# Minibinder mutations against a Rhodospirillales STAS/SEC14 domain-containing protein

The target is a STAS/SEC14 domain-containing protein from Rhodospirillales.

Target sequence: MIELLPETKGNLIAVKMSGTVTEADMDMYFGRVEEIFLQERIEHLLLDWSELDGWAPGARTVGTWFGMHHRALMGRVAVLADNIWEDETVRITDIFQSATVRRFTPAEREKAMAWIREG

Starting binder sequence: SLSKQEQLDMYKSDNKTLVKFAKDDGLDTGPDEVLKAIDKATTLETLEKLTIDYAEKNEAGANDPDSSPDKAIPYKSFAKFLRKLAKEVAAAIQ

The two are predicted to dock like this:
């Protein structure tokens, strides 16, 4: 499941990914995110993976495509994730080459938000 | 505006990103061979053909009646984005 978080405003998109994220989940939310990009100068991203179980077939491909087309617009990308997601966090860095990417534990949400606001 | 060489470099990078993702997902479509071919490409026309050929290979994998459903979905999704990228390369050729 993917849900847009209430921290989304101004130049920040905040998204929570939970359970097994499907290709359909990713396709459904790209339309909403693209509308925000048309209306705002998005610079920062918060990815909340605290309840993420994994990626269904096809989901990562959709995410990679999206990141490739917005990689120049990111300032700071915070990933709230357990250590089990370290390899996926590295992939986020490879996708968002113009952004500064940092992983925080799920308990460090407020640290992550403060770090984003410094950017 | 980007020069033709800058466009080529950019689209080669985009192609390699998608192909590396297929490799990391374990798709058995020869991603290392495709990565080598991308490195050798010197024109947008060559890159477009490589991208289309690789999309067709993944579509064949997705449409194979002996493929499990778990394999067919990522092949189809990957081929979809390879074809979108090929259209962008084709537009840059003019």
């Amino acid at each position: 499941m993917i849900e847009l978080l209430p921290e989304t405003k101004g130049n920040l998109i905040a998204v929570k990914m939970s359970g097994t994220v499907t290709e359909a989940d990713m396709d459904m939310y790209f339309g909403r995110v693209e509308e925000i990009f048309l209306q705002e100068r998005i610079e920062h991203l918060l990815l909340d993976w605290s309840e993420l179980d994994g990626w269904a077939p096809g989901a990562r491909t959709v995410g990679t495509w999206f990141g490739m087309h917005h990689r120049a617009l990111m300032g700071r990308v915070a990933v709230l994730a357990d250590n089990i997601w370290e390899d996926e966090t590295v992939r986020i860095t490879d996708i968002f080459q113009s952004a500064t990417v940092r992983r925080f534990t799920p308990a460090e949400r407020e640290k992550a938000m403060a770090w984003i606001r410094e950017g | 505006s980007l020069s033709k060489q800058e466009q080529l470099d950019m689209y080669k990078s985009d192609n390699k990103t998608l192909v590396k993702f297929a490799k990391d997902d374990g798709l058995d479509t020869g991603p290392d061979e495709v990565l080598k071919a991308i490195d050798k490409a010197t024109t947008l026309e060559t890159l477009e053909k490589l991208t289309i050929d690789y999309a067709e290979k993944n579509e064949a994998g997705a449409n194979d009646p002996d493929s499990s459903p778990d394999k067919a979905i990522p092949y189809k999704s990957f081929a979809k984005f390879l074809r979108k990228l090929a259209k962008e390369v084709a537009a840059a050729i003019q």

All structures and binding outcomes described here come from computational prediction, and none has been measured.

## The binder's first and fourth helices

The first variant combines M10K in binder helix 1 with L85H in helix 4. The template, meaning the best design so far, is the starting binder, which has no reliable placement on the target and so no contacts to assign. Predicted affinity is essentially unchanged. The variant's placement is just as uncertain, and the template stays.

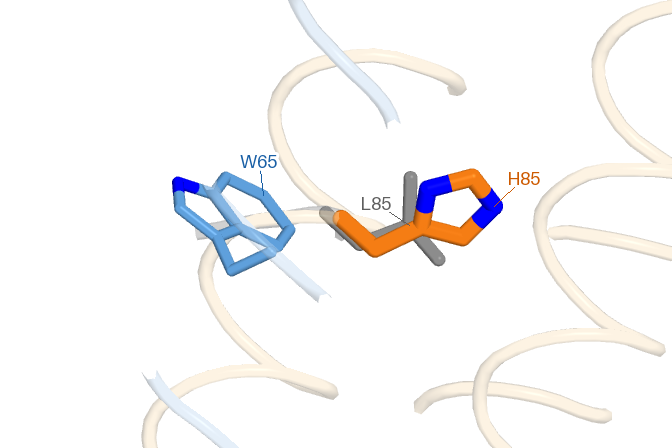
L85H is shown near target W65, with the old side chain in gray, the new one in orange and target residues in blue. These views use one predicted model apiece and draw its polar contacts as dashes; the description keeps to bonds found in a majority of the models.

D25L replaces an acidic residue of helix 1, still without a known partner, with a hydrophobic one. The mutation is predicted to impair binding and is dropped. No dependable pose emerges, so contacts cannot explain the loss, although the negative charge may be useful here.

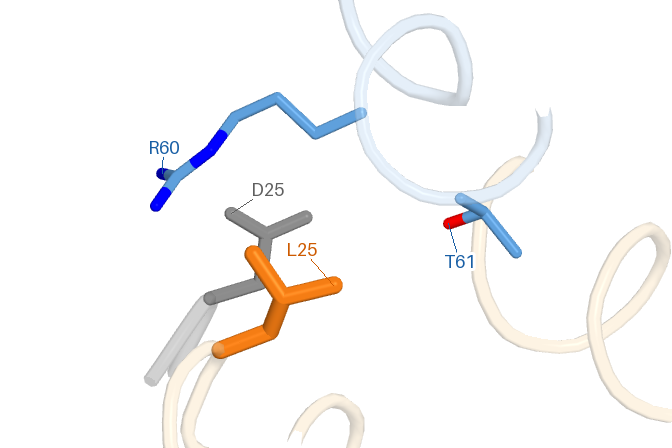
D25L is shown with target R60 and T61.

F81Y adds a hydroxyl to an aromatic ring in helix 4 whose contacts are likewise undefined. Predicted affinity holds level. The binder remains without a settled position, and the mutation is not kept.

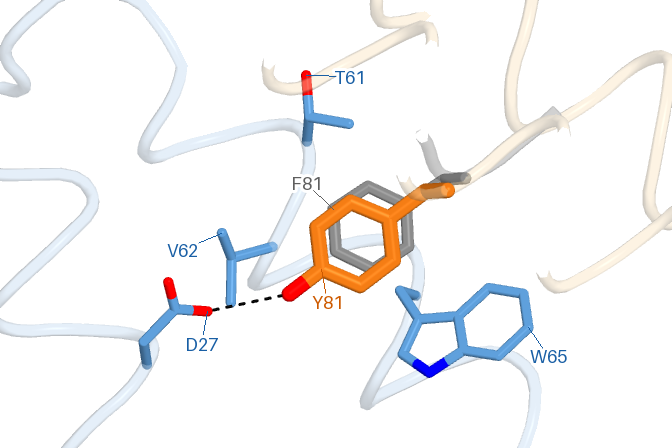
F81Y is shown with target D27, T61, V62 and W65.

I73T and F81H make two hydrophobic positions of helix 4 more polar, again with no earlier contacts to compare. The pair has no clear effect on predicted binding, and the template is retained. A pose does appear: binder T73 grazes target E23 and P57, while H81 rests against target T61, V62 and W65. This suggests a surface for helix 4, though it brings no gain here.

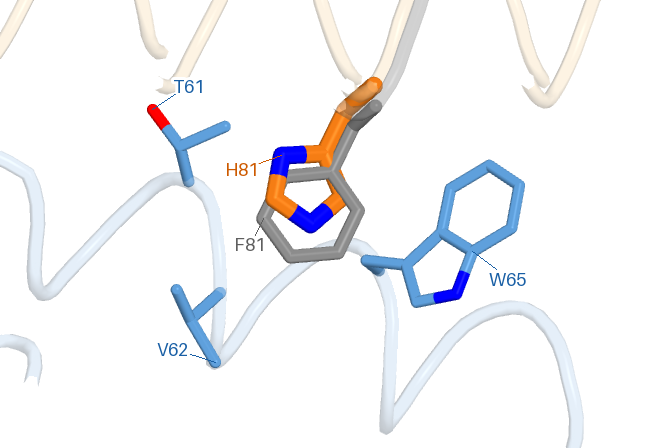
F81H is shown with target T61, V62 and W65.

S77G and F81D remove the side chain from one unplaced position of helix 4 and put a charge at another. Predicted affinity falls, and both are discarded. The variant has no reliable pose. Glycine tends to destabilize helices, and aspartate would suit the largely nonpolar surface just seen near position 81 poorly, so either could be responsible.

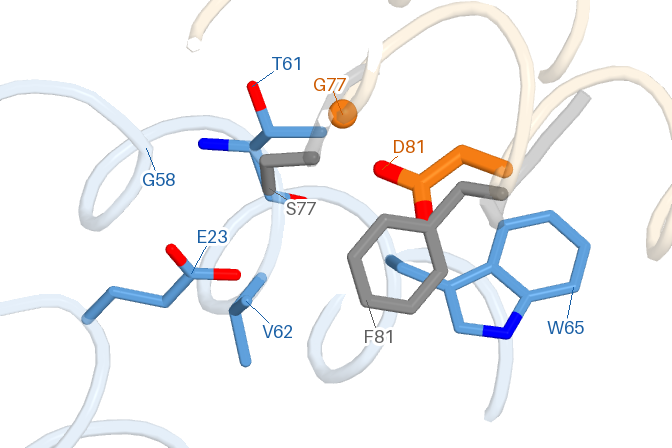
F81D and S77G are shown with target E23, G58, T61, V62 and W65.

The next variant pairs S13N in helix 1 with P74D in helix 4, neither old residue having an established contact. Predicted affinity rises sharply, and this variant becomes the template. The binder now has a defined pose, in which D74 lies against target P57 and hydrogen-bonds to the backbone of G58, while N13 only brushes target Q97. Aspartate can accept a bond from an exposed loop amide, which proline cannot do with its side chain, and removing proline may also steady the helix. The two mutations are not tested apart.

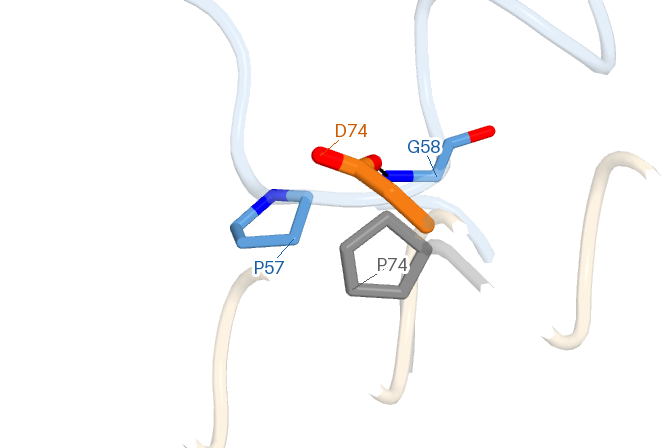
P74D is shown with target P57 and G58.

## Side chains along the target's T61–R71 stretch

D14L and L85A alter both binder helices. In the template, D14 contacts target M68 and forms a salt bridge with R71, and L85 lies against target W65. The pair is predicted to impair binding severely and is rejected. The defined pose disappears, plausibly because the variant gives up both a charge pair and nonpolar cover for the tryptophan.

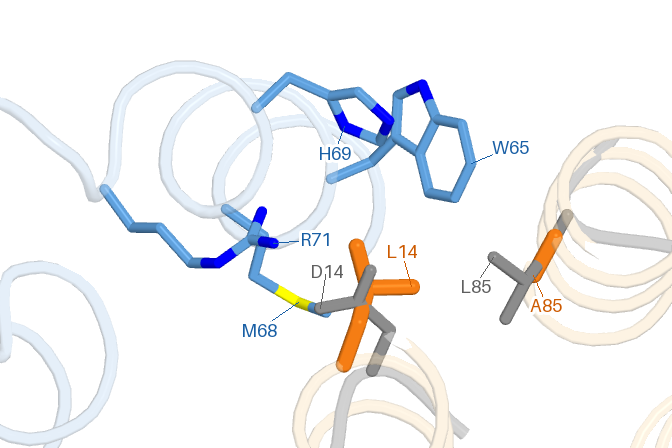
D14L and L85A are shown with target W65, M68, H69 and R71.

D14Y and F21W enlarge two side chains of helix 1. D14 is the partner of target M68 and R71, while F21 sits against target T64, R91 and I95. Predicted affinity drops, so the template stands. Y14 touches M68 and R71 without a salt bridge, and W21 trades T64 for R60. Binder L85 gains target M68, but L18 loses it, S77 leaves target T61, and K80 loses its salt bridge to target E23. These scattered changes suggest that the larger rings shift the whole binder.

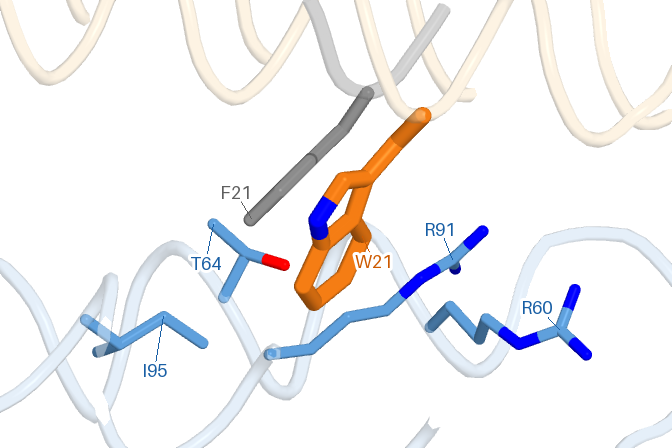
F21W is shown with target R60, T64, R91 and I95.

S77V and K84H change helix 4, where S77 touches target T61 and K84 lies on target W65. The result is weaker predicted binding, and neither is carried forward. V77 keeps T61 and also reaches target G58, and H84 stays on W65. The contacts do not account for the decline, although valine's lack of a hydroxyl or the loss of lysine's long, charged chain could contribute.

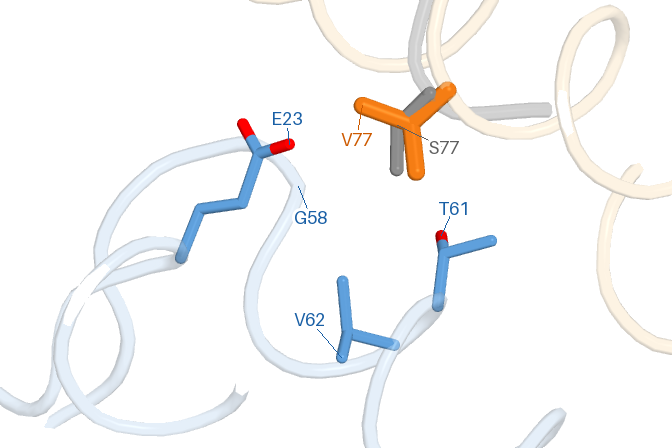
S77V is shown with target E23, G58, T61 and V62.

## Around target R60, T61 and R91

D25E lengthens the acid that forms salt bridges with target R60 and R91, and F78M replaces a ring that touches target T61. Together they are predicted to improve binding, and both enter the template. E25 and M78 keep the same partners. Elsewhere, binder T17 gains a hydrogen bond to target R71, F21 exchanges target I95 for R60 and T61, and D74 no longer rests on target P57. A longer acid and a more flexible side chain at 78 may let the helices settle better, but the gain cannot be assigned to either alone.

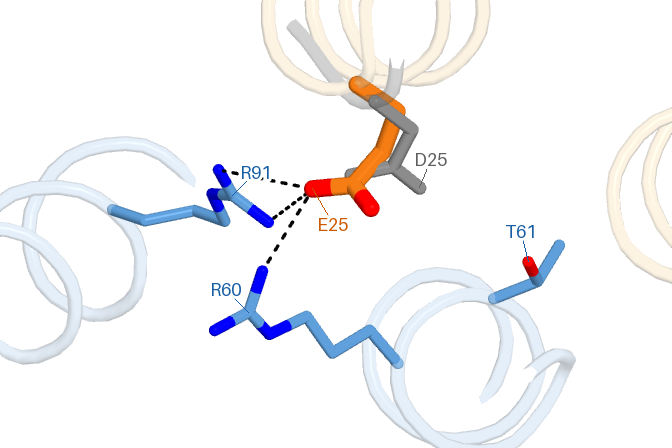
D25E is shown with target R60, T61 and R91.

F21H is made on its own, at a position where phenylalanine now contacts target R60, T61, T64 and R91. Predicted affinity rises, and the template takes on H21. The histidine no longer touches R91 but stays against R60, T61 and T64, adding hydrogen bonds to both threonine side chains and to the T61 backbone. The site appears to favor a compact ring that can also satisfy nearby polar groups.

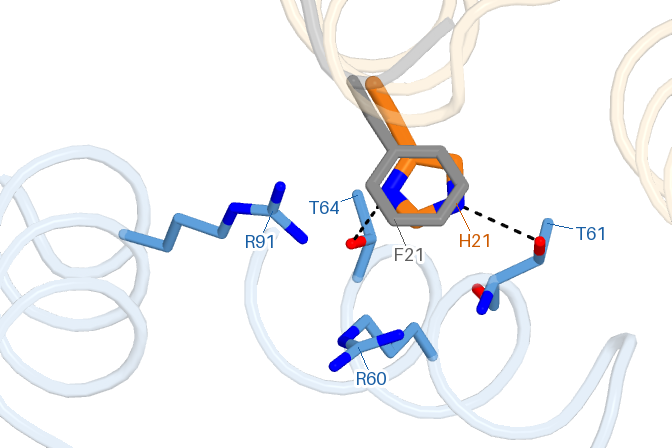
F21H is shown with target R60, T61, T64 and R91.

M78F and F81W add aromatic bulk to helix 4, where M78 touches target T61 and F81 covers target T61, V62 and W65. A large fall in predicted affinity follows, and the variant is set aside. Both new rings keep those partners, and binder E88 gains target W65. However, E25 loses its salt bridge to target R91, and S77 loses target T61. Crowding near T61 may be displacing the binder, through either ring or both.

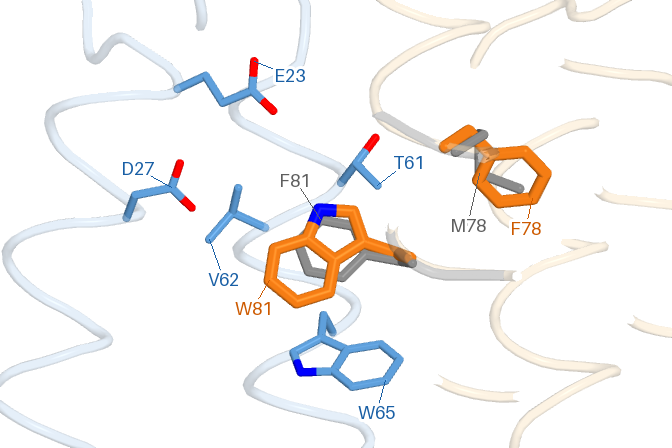
F81W and M78F are shown with target E23, D27, T61, V62 and W65.

H21F and D24Q come next. H21 hydrogen-bonds to target T61 and T64, and D24 forms a salt bridge with target R91. This combination is predicted to impair binding and is not adopted. F21 still lies against target R60, T61 and T64 but makes no hydrogen bonds, while Q24 holds R91 through packing and a hydrogen bond without the paired charges. The result agrees with the earlier preference for histidine, so it says little about D24 alone.

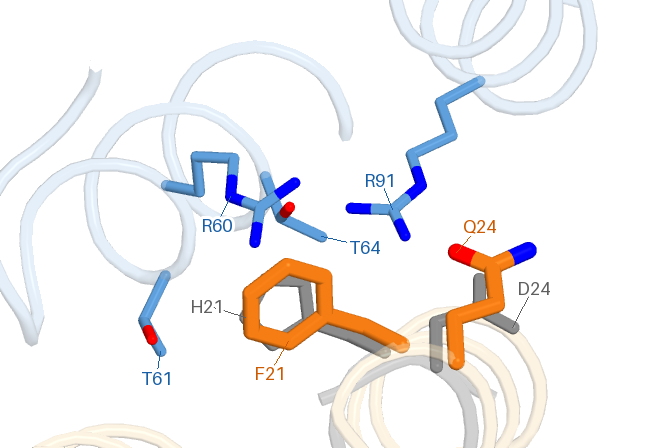
H21F and D24Q are shown with target R60, T61, T64 and R91.

## Along helix 1 and the flanks of helix 4

Q7K places a positive charge early in helix 1, where glutamine has no persistent contact with the target. Predicted binding is about the same, and the template is left alone. K7 also finds no lasting partner, as expected for a position outside the interface.

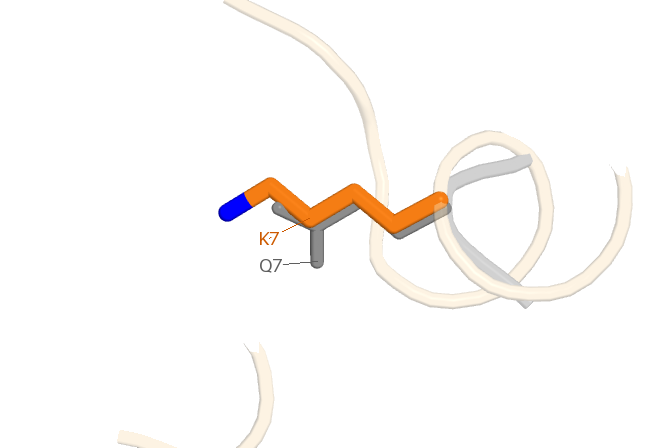
Q7K is shown with no target residue close enough to be drawn.

E25A removes the acid paired with target R91, and L85I changes the branching of a side chain resting on target W65 and M68. Predicted affinity falls steeply, and both are rejected. A25 has no stable contact, whereas I85 keeps both partners. Binder T17 and E88 also lose their hydrogen bonds to target R71 and H69, respectively, and L18 leaves target W65. The missing salt bridge is a likely cause, though isoleucine's shape may contribute.

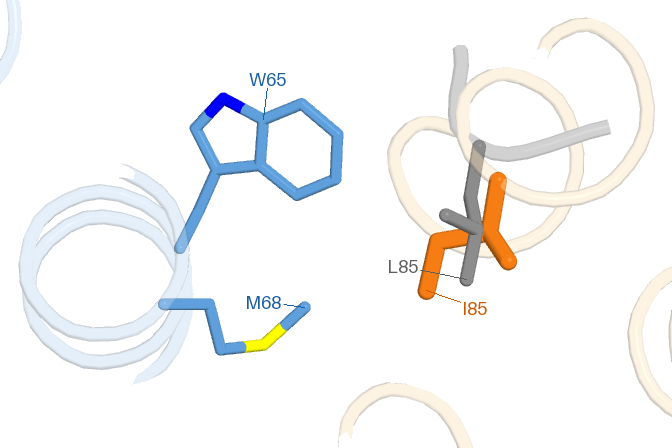
L85I is shown with target W65 and M68.

N13W and T17D modify neighboring turns of helix 1. In this template N13 hydrogen-bonds to target Q97, while T17 touches target M68 and hydrogen-bonds to R71. The pair lowers predicted affinity and is dropped. W13 lies against R71 and Q97 without the hydrogen bond, and D17 keeps M68 while forming a salt bridge with R71. That bridge may add little because binder D14 is already close by, and a charge beside methionine or a bulky ring at 13 may carry a cost.

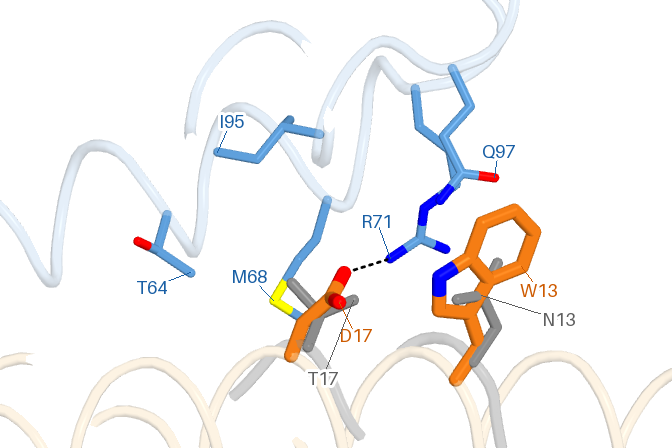
T17D and N13W are shown with target T64, M68, R71, I95 and Q97.

E25A appears again, now with I73M. E25 is the partner of target R91, and I73 rests on target P57. The variant is predicted to impair binding greatly, leaving the template in place. M73 keeps P57, but A25 makes no steady contact, and the hydrogen bonds from binder N13 to target Q97 and from T17 to target R71 disappear. Two large losses sharing E25A suggest that this acid helps hold helix 1 in position, although the mutation is never made alone.

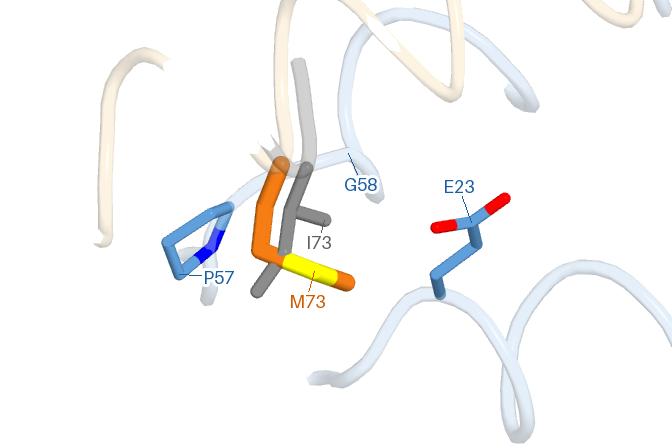
I73M is shown with target E23, P57 and G58.

## Helix 4 beside target T61

F81L replaces the ring covering target T61, V62 and W65 with a smaller aliphatic group. Predicted affinity hardly moves, and the template keeps F81. L81 loses V62 but retains T61 and W65, which suggests that an aromatic ring is not essential here.

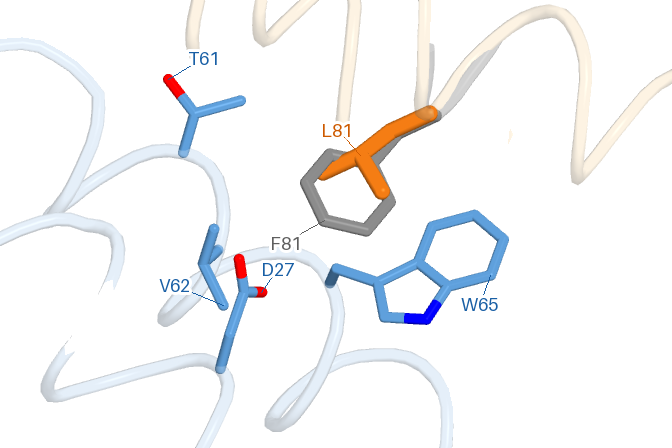
F81L is shown with target D27, T61, V62 and W65.

M10K and M78V replace two methionines. M10 has no regular contact with the target, while M78 lies against target T61. The pair is predicted to improve binding and is carried forward. K10 remains without a steady partner, and V78 only skims T61, so new contacts at these positions do not explain the gain. A smaller residue at 78 may relieve crowding, consistent with the other variants there. M10K earlier accompanied no change, but with a different partner mutation and no defined pose, so a contribution from it remains possible.

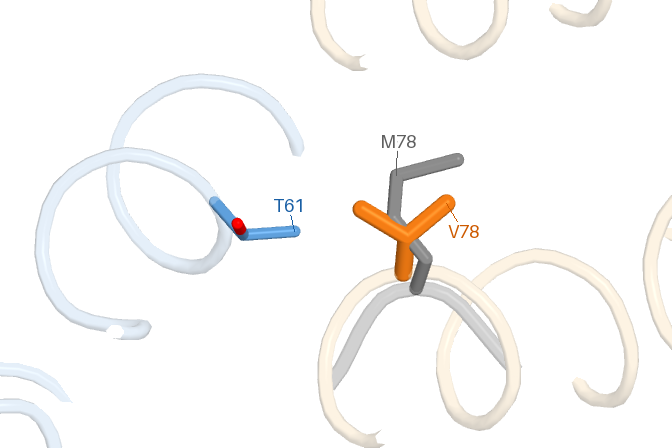
M78V is shown with target T61.

## The interface as a whole

This last variant is the best design overall, with predicted binding far stronger than that of the starting binder and a confidently modelled interface. Relative to the start it carries M10K, S13N, F21H, D25E, P74D and F78V, the last reached by way of methionine.

Final binder sequence: SLSKQEQLDKYKNDNKTLVKHAKDEGLDTGPDEVLKAIDKATTLETLEKLTIDYAEKNEAGANDPDSSPDKAIDYKSVAKFLRKLAKEVAAAIQ

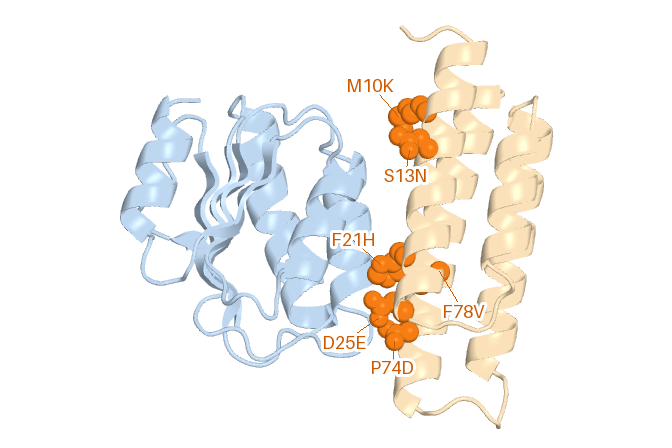
The final complex is shown with the target in pale blue, the binder in pale orange and the side chains that differ from the start as orange spheres.

The predictions favor a binder that brings two helices against the target's R60–H69 stretch, with nonpolar contacts on W65 and M68 and polar contacts around them. On helix 1, the clearest preference is histidine at 21, which packs against target R60 and hydrogen-bonds to T61 and T64. An acid is favored at 25, where glutamate pairs with target R60 in the final model and with R91 in earlier ones. Another acid, D14, pairs with target R71. Small polar residues at 13 and 17 bond to target Q97 and R71, respectively, while L18 covers W65 and M68.

On helix 4, the favored design has D74 bonding to the backbone of target G58 and joining D70 and I73 against target P57. Binder S77 hydrogen-bonds to target E23, K80 pairs with target E23 and D27, and E88 bonds to target H69. Target W65 is covered by binder F81, K84 and L85. Phenylalanine and leucine serve about equally at 81, and position 78 appears to suit a smaller nonpolar side chain.

The predictions disfavor removing the acid at 14 or 25, giving up the hydrogen bonds at 21, and adding aromatic bulk at 78 and 81 together. Variants with tryptophan at 13 or 21, aspartate at 17 or 81, glycine or valine at 77, or alanine or isoleucine at 85 also have lower predicted affinity. These warnings come mostly from paired mutations, so they are less certain for any single residue than the preference for H21.